Client: The target is the antibiotic biosynthesis monooxygenase from Mucilaginibacter: MSISVVASLECRRDAGNVLSAELRKLVIASQKEDGCINCQVYQSQDQPSHFFIEEEWADDAMLKKHRQTRHYKYFTHILPALLNHPADVKVHKRLN

The starting binder is a nanobody: EVQLVESGGGLVQAGGSLRLSCVASGITLSGNLLAWYRQPPGNERDWVATIYRDRTSYADSVKGRFTVSRDNAKNTLYLQMNSLEPEDTATYYCWDSTAKIWGQGTLVTVSS

In silico complex, binder last:
Amino acid sequence: MSISVVASLECRRDAGNVLSAELRKLVIASQKEDGCINCQVYQSQDQPSHFFIEEEWADDAMLKKHRQTRHYKYFTHILPALLNHPADVKVHKRLN
Amino acid sequence: EVQLVESGGGLVQAGGSLRLSCVASGITLSGNLLAWYRQPPGNERDWVATIYRDRTSYADSVKGRFTVSRDNAKNTLYLQMNSLEPEDTATYYCWDSTAKIWGQGTLVTVSS
């Protein structure tokens, strides 16, 4: 049963380019992991400070392994300095 | 040539304080996403603190004891370490995310 993760991010007005660069690093590394079905990042066109991450992992074990990687931990370490608020991260079970 | 050079490490007794410096050359630190990491002997490199402009964040283990800051005029990143514990013994590295470069490290030894 696959696991979907959706994260909403709102960065400081001056941090959009930096957050975009860090998100690209995260996505590239995440896409190389076993169990990564999909990983995409989006920036809102109307609100450039708003970003979304959509991930799909083969199962809960693969998501847990992802969260132990150096690239994931690095991202969580730098992220609070770039955001106005803590990221809104929701984990879902895919129904289709 | 782009370099980050850490200094200020040394031997200090538990409860003491040290201030680490990281001087950049070949790049300007202002506006960059910067961090301190440390590597305890025989262990992996651990995150300590991050700074971006006026925002900072810290690992739980150092929160309230360590302060990251920078001086843009001196192109230098600092780590003020107070109330040092033996568990803080490590080689400390600065990291510039924009330049993707590590310093050589400075050793901090905290004796009990």

Where do they meet?

Consultant: On a mostly helical patch of the target, where Val18, Tyr74, Ile78 and Leu82 offer nonpolar surface, flanked by charged Arg12, Asp14, Glu22 and Lys25. Numbering is sequential along each chain, rather than an antibody scheme. The structures are models, and every effect on binding is an estimate untested by experiment.

Client: Take the starting nanobody as the parent. Its CDR2 gets aspartate in place of Thr50, asparagine in place of Tyr52 and serine in place of Asp54. On the target, Thr50 touches His77 and Ile78, Tyr52 covers Ala15, Val18 and Leu82, and Asp54 pairs with Arg12. Is predicted recognition compromised?

Consultant: Yes, severely, and the mutant has no reliable placement. Shrinking the tyrosine and removing a salt bridge could both hurt.

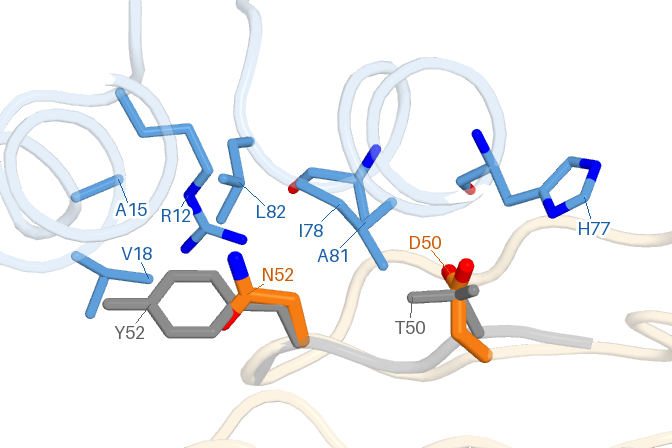
Asn52 and Asp50 overlaid on the parent's pose near the target's Val18 and His77, with old side chains gray, new ones orange and target residues blue. Only one of the repeated predictions is pictured each time, with dashes for its possible hydrogen bonds; some don't hold up in repeat predictions, and the text doesn't count them.

Client: Next come alanine in place of Leu33, arginine in place of Tyr52 and glycine in place of Asp54. Leu33, in CDR1, rests against the target's Val18, Glu22, Ile78 and Leu82. Stronger, weaker or unchanged in the predictions?

Consultant: Much weaker, with no trustworthy pose. Alanine probably leaves a gap, and arginine brings charge to a greasy surface.

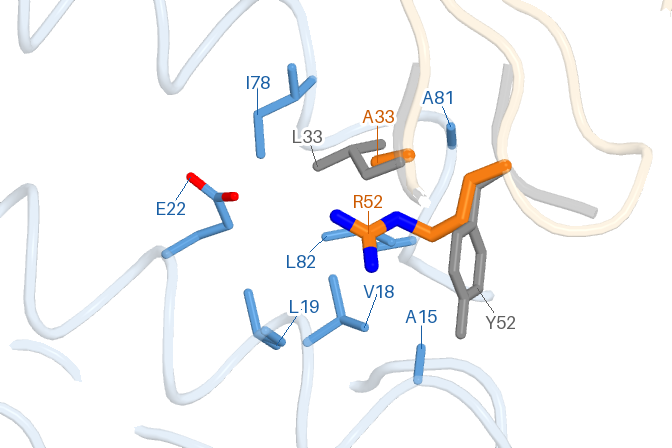
Arg52 and Ala33 overlaid on the parent's pose near the target's Val18 and Leu82.

Client: Explain the effect of methionine in place of Leu33, glutamine in place of Thr50 and methionine in place of Arg53, the CDR2 residue salt-bridged to the target's Asp14.

Consultant: They greatly impair predicted binding, leaving the pose uncertain. Methionine cannot keep that charge pair, though the blame may be shared.

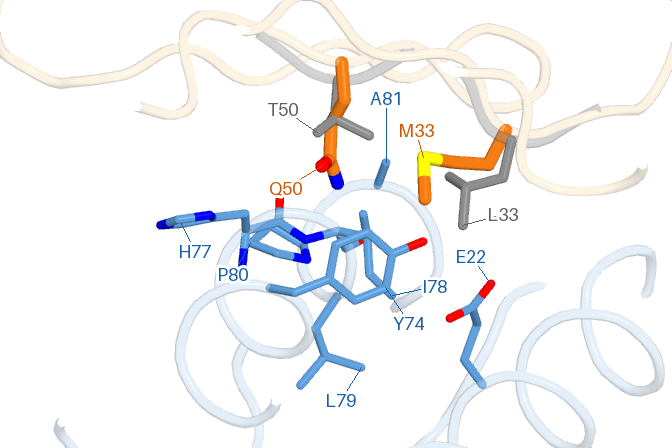
Met33 and Gln50 overlaid on the parent's pose near the target's Glu22 and His77.

Client: Consider tyrosine in place of Leu33, tyrosine in place of Arg53 and threonine in place of Ser97. That CDR3 serine hydrogen-bonds to the target's Glu22, Lys25 and Tyr74. Would this improve our hit?

Consultant: No, a large predicted setback, without a dependable pose. A ring may crowd the leucine's space, and the charge facing Asp14 disappears.

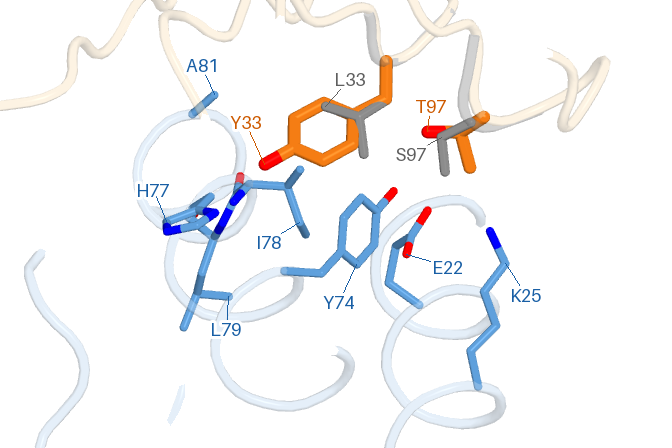
Tyr33 and Thr97 overlaid on the parent's pose near the target's Glu22 and Tyr74.

Client: Does serine in place of Asp54, on its own, compromise recognition? The aspartate's partner is the target's Arg12.

Consultant: Yes, badly in the prediction, and no convincing complex emerges. Short, neutral serine cannot form the salt bridge, which suggests that this charge helps position CDR2. This mutation alone could account for the first mutant's result.

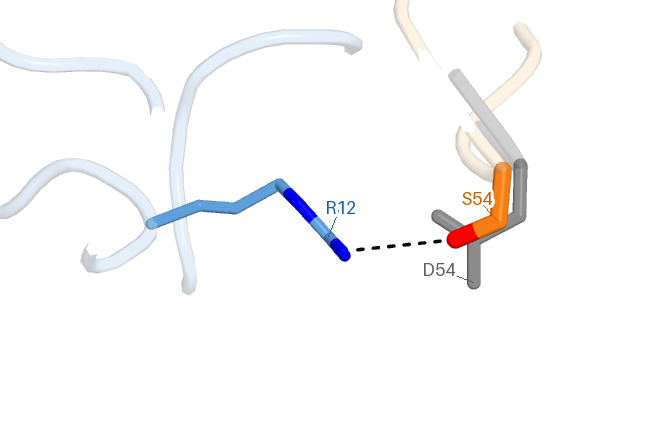
Ser54 beside the target's Arg12.

Client: Now aspartate in place of Leu33, threonine in place of Tyr52 and lysine in place of Arg53, which together face the target's Val18, Leu82 and Asp14. Stronger, weaker or unchanged?

Consultant: Far weaker as modelled, with an unresolved pose. Lysine keeps the charge, but aspartate likely sits poorly among nonpolar side chains and near the target's acidic Glu22.

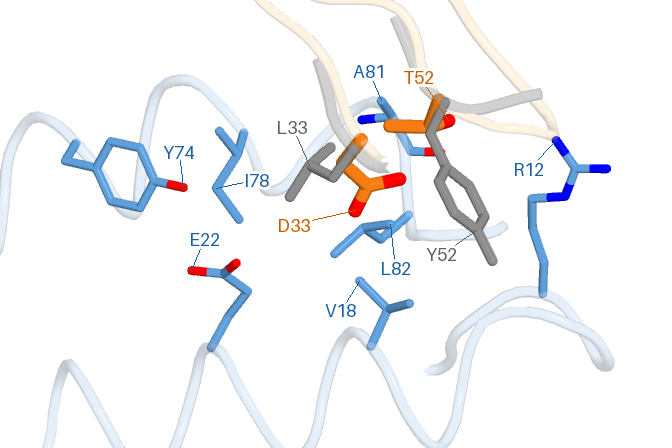
Asp33 and Thr52 overlaid on the parent's pose near the target's Val18 and Glu22.

Client: What does methionine in place of Ser97 do, at the spot bonded to the target's Glu22, Lys25 and Tyr74?

Consultant: It impairs predicted binding. Met97 leans on the target's Ile78, and the binder's Tyr37 gains a hydrogen bond to His77. But the serine's bonds vanish, as do those from the binder's Arg55 to the Pro80 backbone and Trp95 to Tyr74. The new nonpolar contact apparently cannot repay those losses.

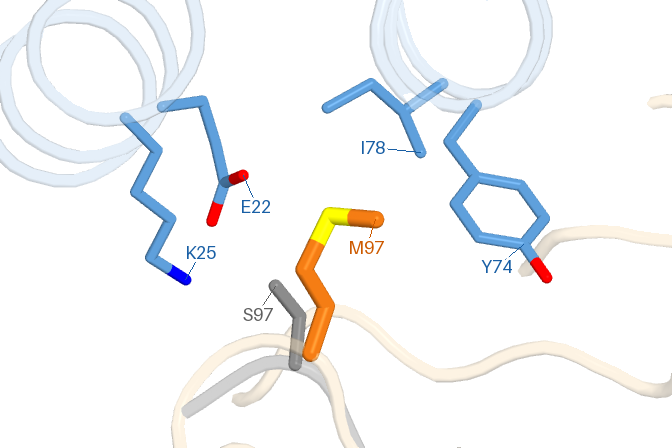
Met97 among the target's Glu22, Lys25, Tyr74 and Ile78.

Client: Try glutamine in place of Tyr52, asparagine in place of Asp54 and lysine in place of Arg55. That CDR2 arginine lies against the target's Arg12 and Ala81 and bonds to the backbone of Pro80 and Leu83. Would we gain by switching?

Consultant: No, a major predicted setback, with no settled placement. The loop loses an aromatic ring, a negative charge and arginine's branched hydrogen-bonding tip, any of which might matter.

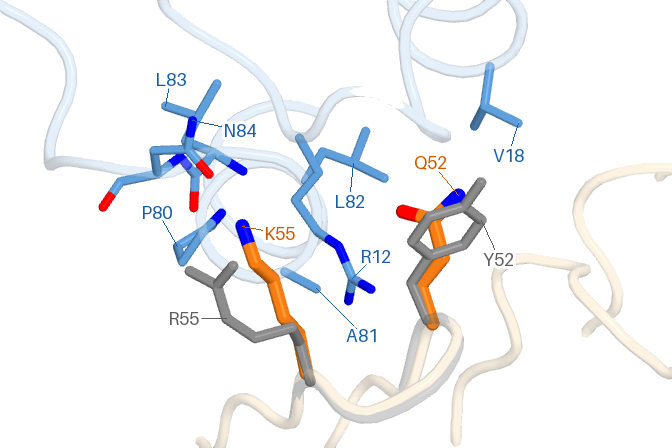
Gln52 and Lys55 overlaid on the parent's pose near the target's Arg12 and Leu82.

Client: Do valine in place of Leu33, tyrosine in place of Thr50 and tryptophan in place of Ser97 compromise recognition? They replace contacts with the target's Ile78 and Tyr74, among others.

Consultant: Yes, predicted recognition drops sharply and the pose is doubtful. Two large rings may not fit where small hydroxyl side chains sit.

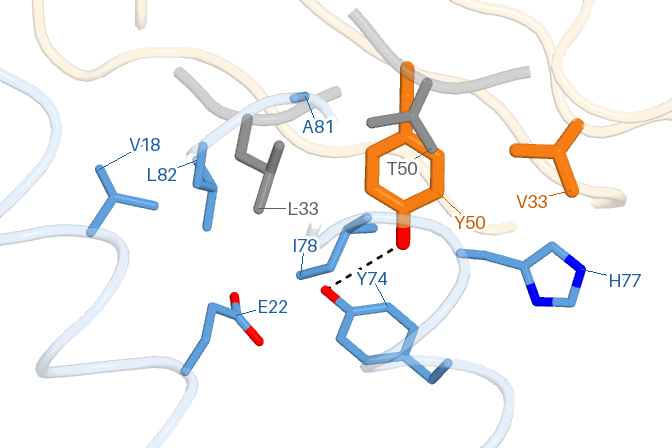
Tyr50 and Val33 near the target's Val18, His77 and Ile78.

Client: Next are arginine in place of Ser30, asparagine in place of Ser57 and serine in place of Thr98. Ser57, in CDR2, grazes the target's His77 and Pro80, while the other two make no lasting contact. Stronger, weaker or unchanged?

Consultant: Stronger in the predictions, so this becomes the parent. Asn57 settles against Pro80 and hydrogen-bonds to the target's Ala81 backbone, although the binder's Ser97 loses its bond to Tyr74. Arg30 and Ser98 form no persistent contacts. The longer amide's reach is a plausible cause, but no mutant isolates it.

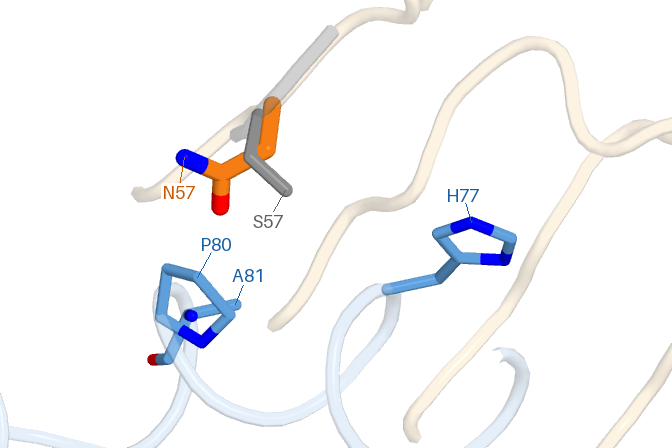
Asn57 beside the target's His77, Pro80 and Ala81.

Client: On that parent, explain isoleucine in place of Thr50, asparagine in place of Asp54 and isoleucine in place of Arg55. The old residues bond to the target's Arg12 and its backbone at His77, Pro80 and Leu83.

Consultant: They strongly impair predicted binding, and the pose cannot be trusted. Isoleucine side chains cannot hydrogen-bond, and asparagine lacks the charge for Arg12.

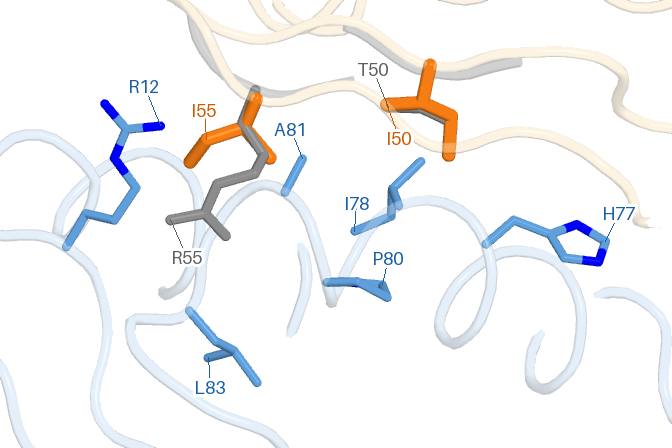
Ile55 and Ile50 overlaid on the parent's pose near the target's His77 and Pro80.

Client: Would valine in place of Thr50, phenylalanine in place of Asn57 and tryptophan in place of Lys100 improve our hit? The first two bond to the target's backbone, and Lys100, in CDR3, lies against its Lys25.

Consultant: No, a steep predicted setback, with no clear docking. Two hydrogen-bonding groups disappear, and the rings may be too bulky.

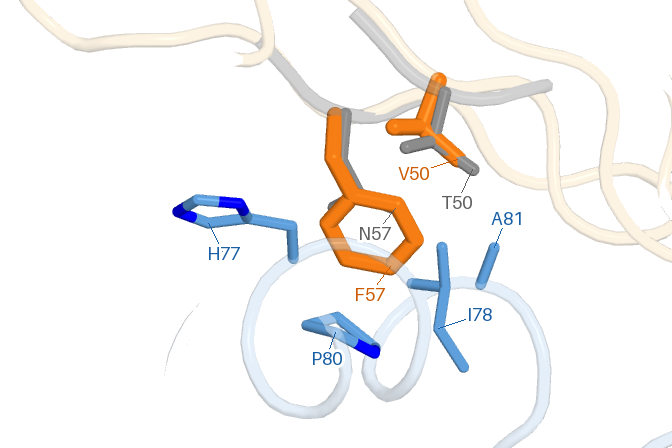
Phe57 and Val50 overlaid on the parent's pose near the target's His77 and Ala81.

Client: Take glutamate in place of Leu33, tyrosine in place of Asp54 and glutamate in place of Arg55. Leu33 touches the target's Val18, Glu22 and Ile78, and the others adjoin Arg12. Is recognition compromised?

Consultant: Yes, heavily in the models, which offer no credible pose. Glu33 may repel the target's Glu22, and Tyr54 cannot keep the salt bridge.

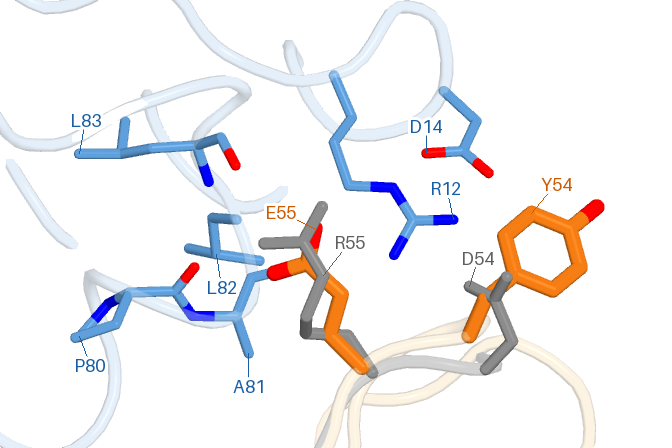
Glu55 and Tyr54 overlaid on the parent's pose near the target's Arg12 and Asp14.

Client: How would you sort threonine in place of Tyr52, histidine in place of Arg55 and asparagine in place of Ser97? These touch the target's Val18, Arg12 and Glu22 respectively.

Consultant: As a much weaker predicted binder, of uncertain orientation. The shorter side chains at 52 and 55 may fall short of their partners.

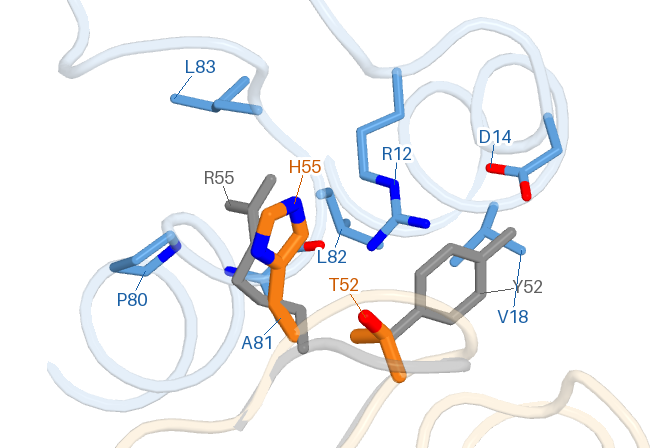
Thr52 and His55 overlaid on the parent's pose near the target's Arg12 and Val18.

Client: Explain what aspartate in place of Lys100 does, where the lysine meets the target's Lys25.

Consultant: It greatly enhances predicted binding, and this becomes the parent. Asp100 stays against Lys25 and forms a salt bridge, so attraction probably replaces repulsion. The binder's Leu33 also regains contact with the target's Leu82, and its Tyr37 meets Tyr74, while Thr50 loses its bond to the His77 backbone.

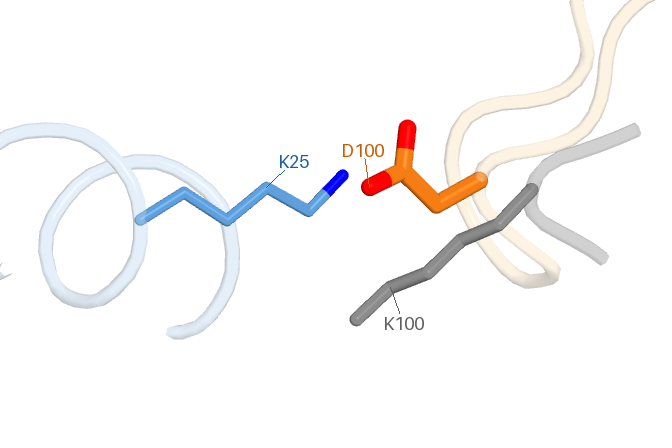
Asp100 beside the target's Lys25.

Client: Would aspartate in place of Arg55 improve on that parent? The arginine lies against the target's Arg12, positive beside positive.

Consultant: No, a large predicted setback. Asp55 does form a salt bridge with Arg12, so the contacts don't explain the result. Relieving a like-charge pair is no guarantee of a better design.

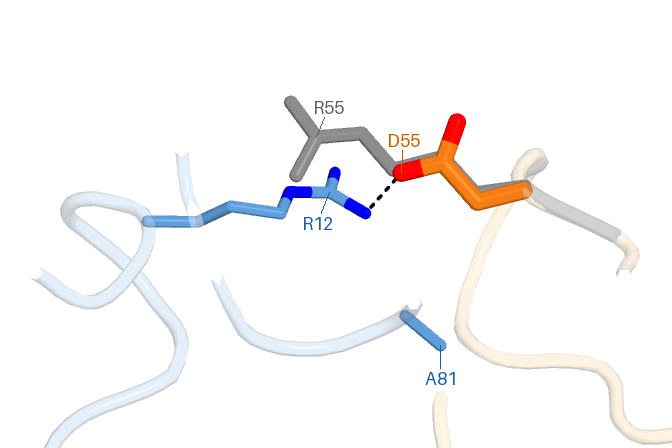
Asp55 near the target's Arg12 and Ala81.

Client: Do asparagine in place of Tyr52, aspartate in place of Ser97 and asparagine in place of Asp100 compromise recognition? Tyr52 now also touches the target's Ala81, Ser97 bonds to Glu22 and Lys25, and Asp100 pairs with Lys25.

Consultant: Yes, predicted recognition suffers greatly, and no firm pose remains. The ring and the salt bridge both go, and Asp97 may repel Glu22.

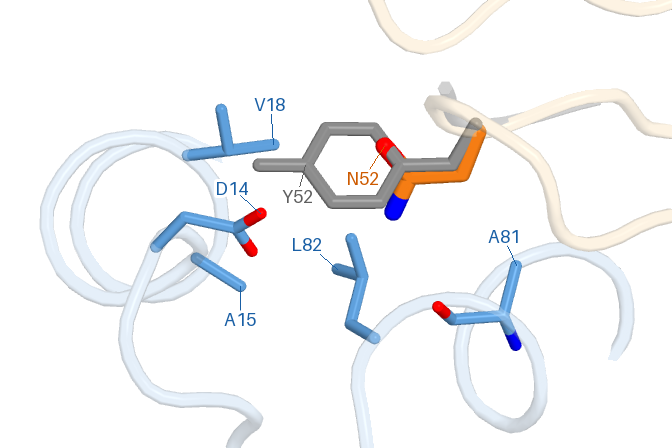
Asn52 overlaid on the parent's pose near the target's Ala15, Val18 and Leu82.

Client: Sort serine in place of Thr50, glutamate in place of Tyr52 and alanine in place of Trp95. Thr50 touches the target's Ile78, Tyr52 its nonpolar patch, and Trp95, in CDR3, its Glu22.

Consultant: A far weaker predicted binder, with no reliable placement. Losing two aromatic rings probably strips away much of the packing.

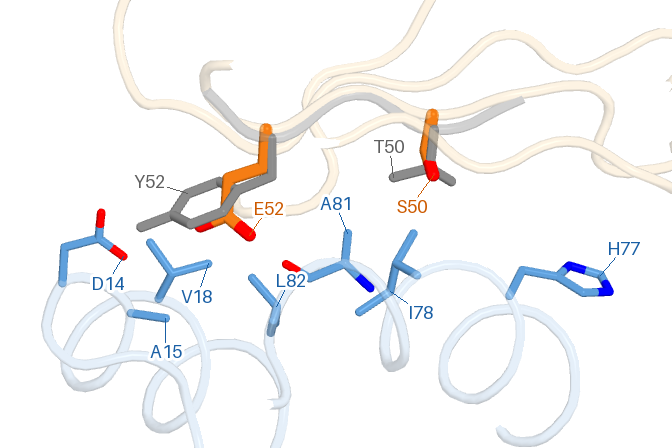
Glu52 and Ser50 overlaid on the parent's pose near the target's Val18 and Ile78.

Client: Which design comes out best overall?

Consultant: The one carrying Arg30, Asn57, Ser98 and Asp100, with a confidently modelled interface and far better predicted binding than the start: EVQLVESGGGLVQAGGSLRLSCVASGITLRGNLLAWYRQPPGNERDWVATIYRDRTNYADSVKGRFTVSRDNAKNTLYLQMNSLEPEDTATYYCWDSSADIWGQGTLVTVSS

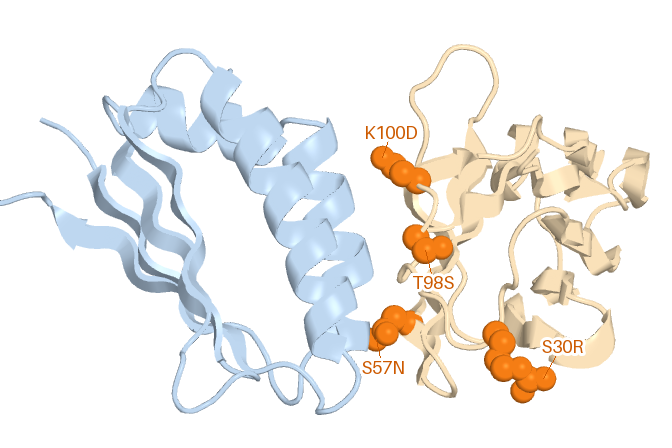
The final complex, with the target pale blue, the binder pale orange and side chains that differ from the start as orange spheres.

Client: So what does this target want from a binder?

Consultant: The predictions favor nonpolar cover for its Val18, Ile78 and Leu82, supplied by the binder's Leu33, Thr50 and Tyr52, with Trp95 against Glu22 and framework Tyr37, Trp47 and Trp102 meeting Tyr74 and His77. The first four change only in combinations, so their individual importance is inferred.

Around that core, the predictions favor an acid at binder position 100 facing Lys25, a base at 53 facing Asp14, and small, polar Ser97 by Glu22. Asn57 may help and Asp54 appears worth keeping, although neither has a steady contact in the final model. The predictions argue against serine at 54, methionine at 97, aspartate in place of Arg55, and changing several established contacts at once.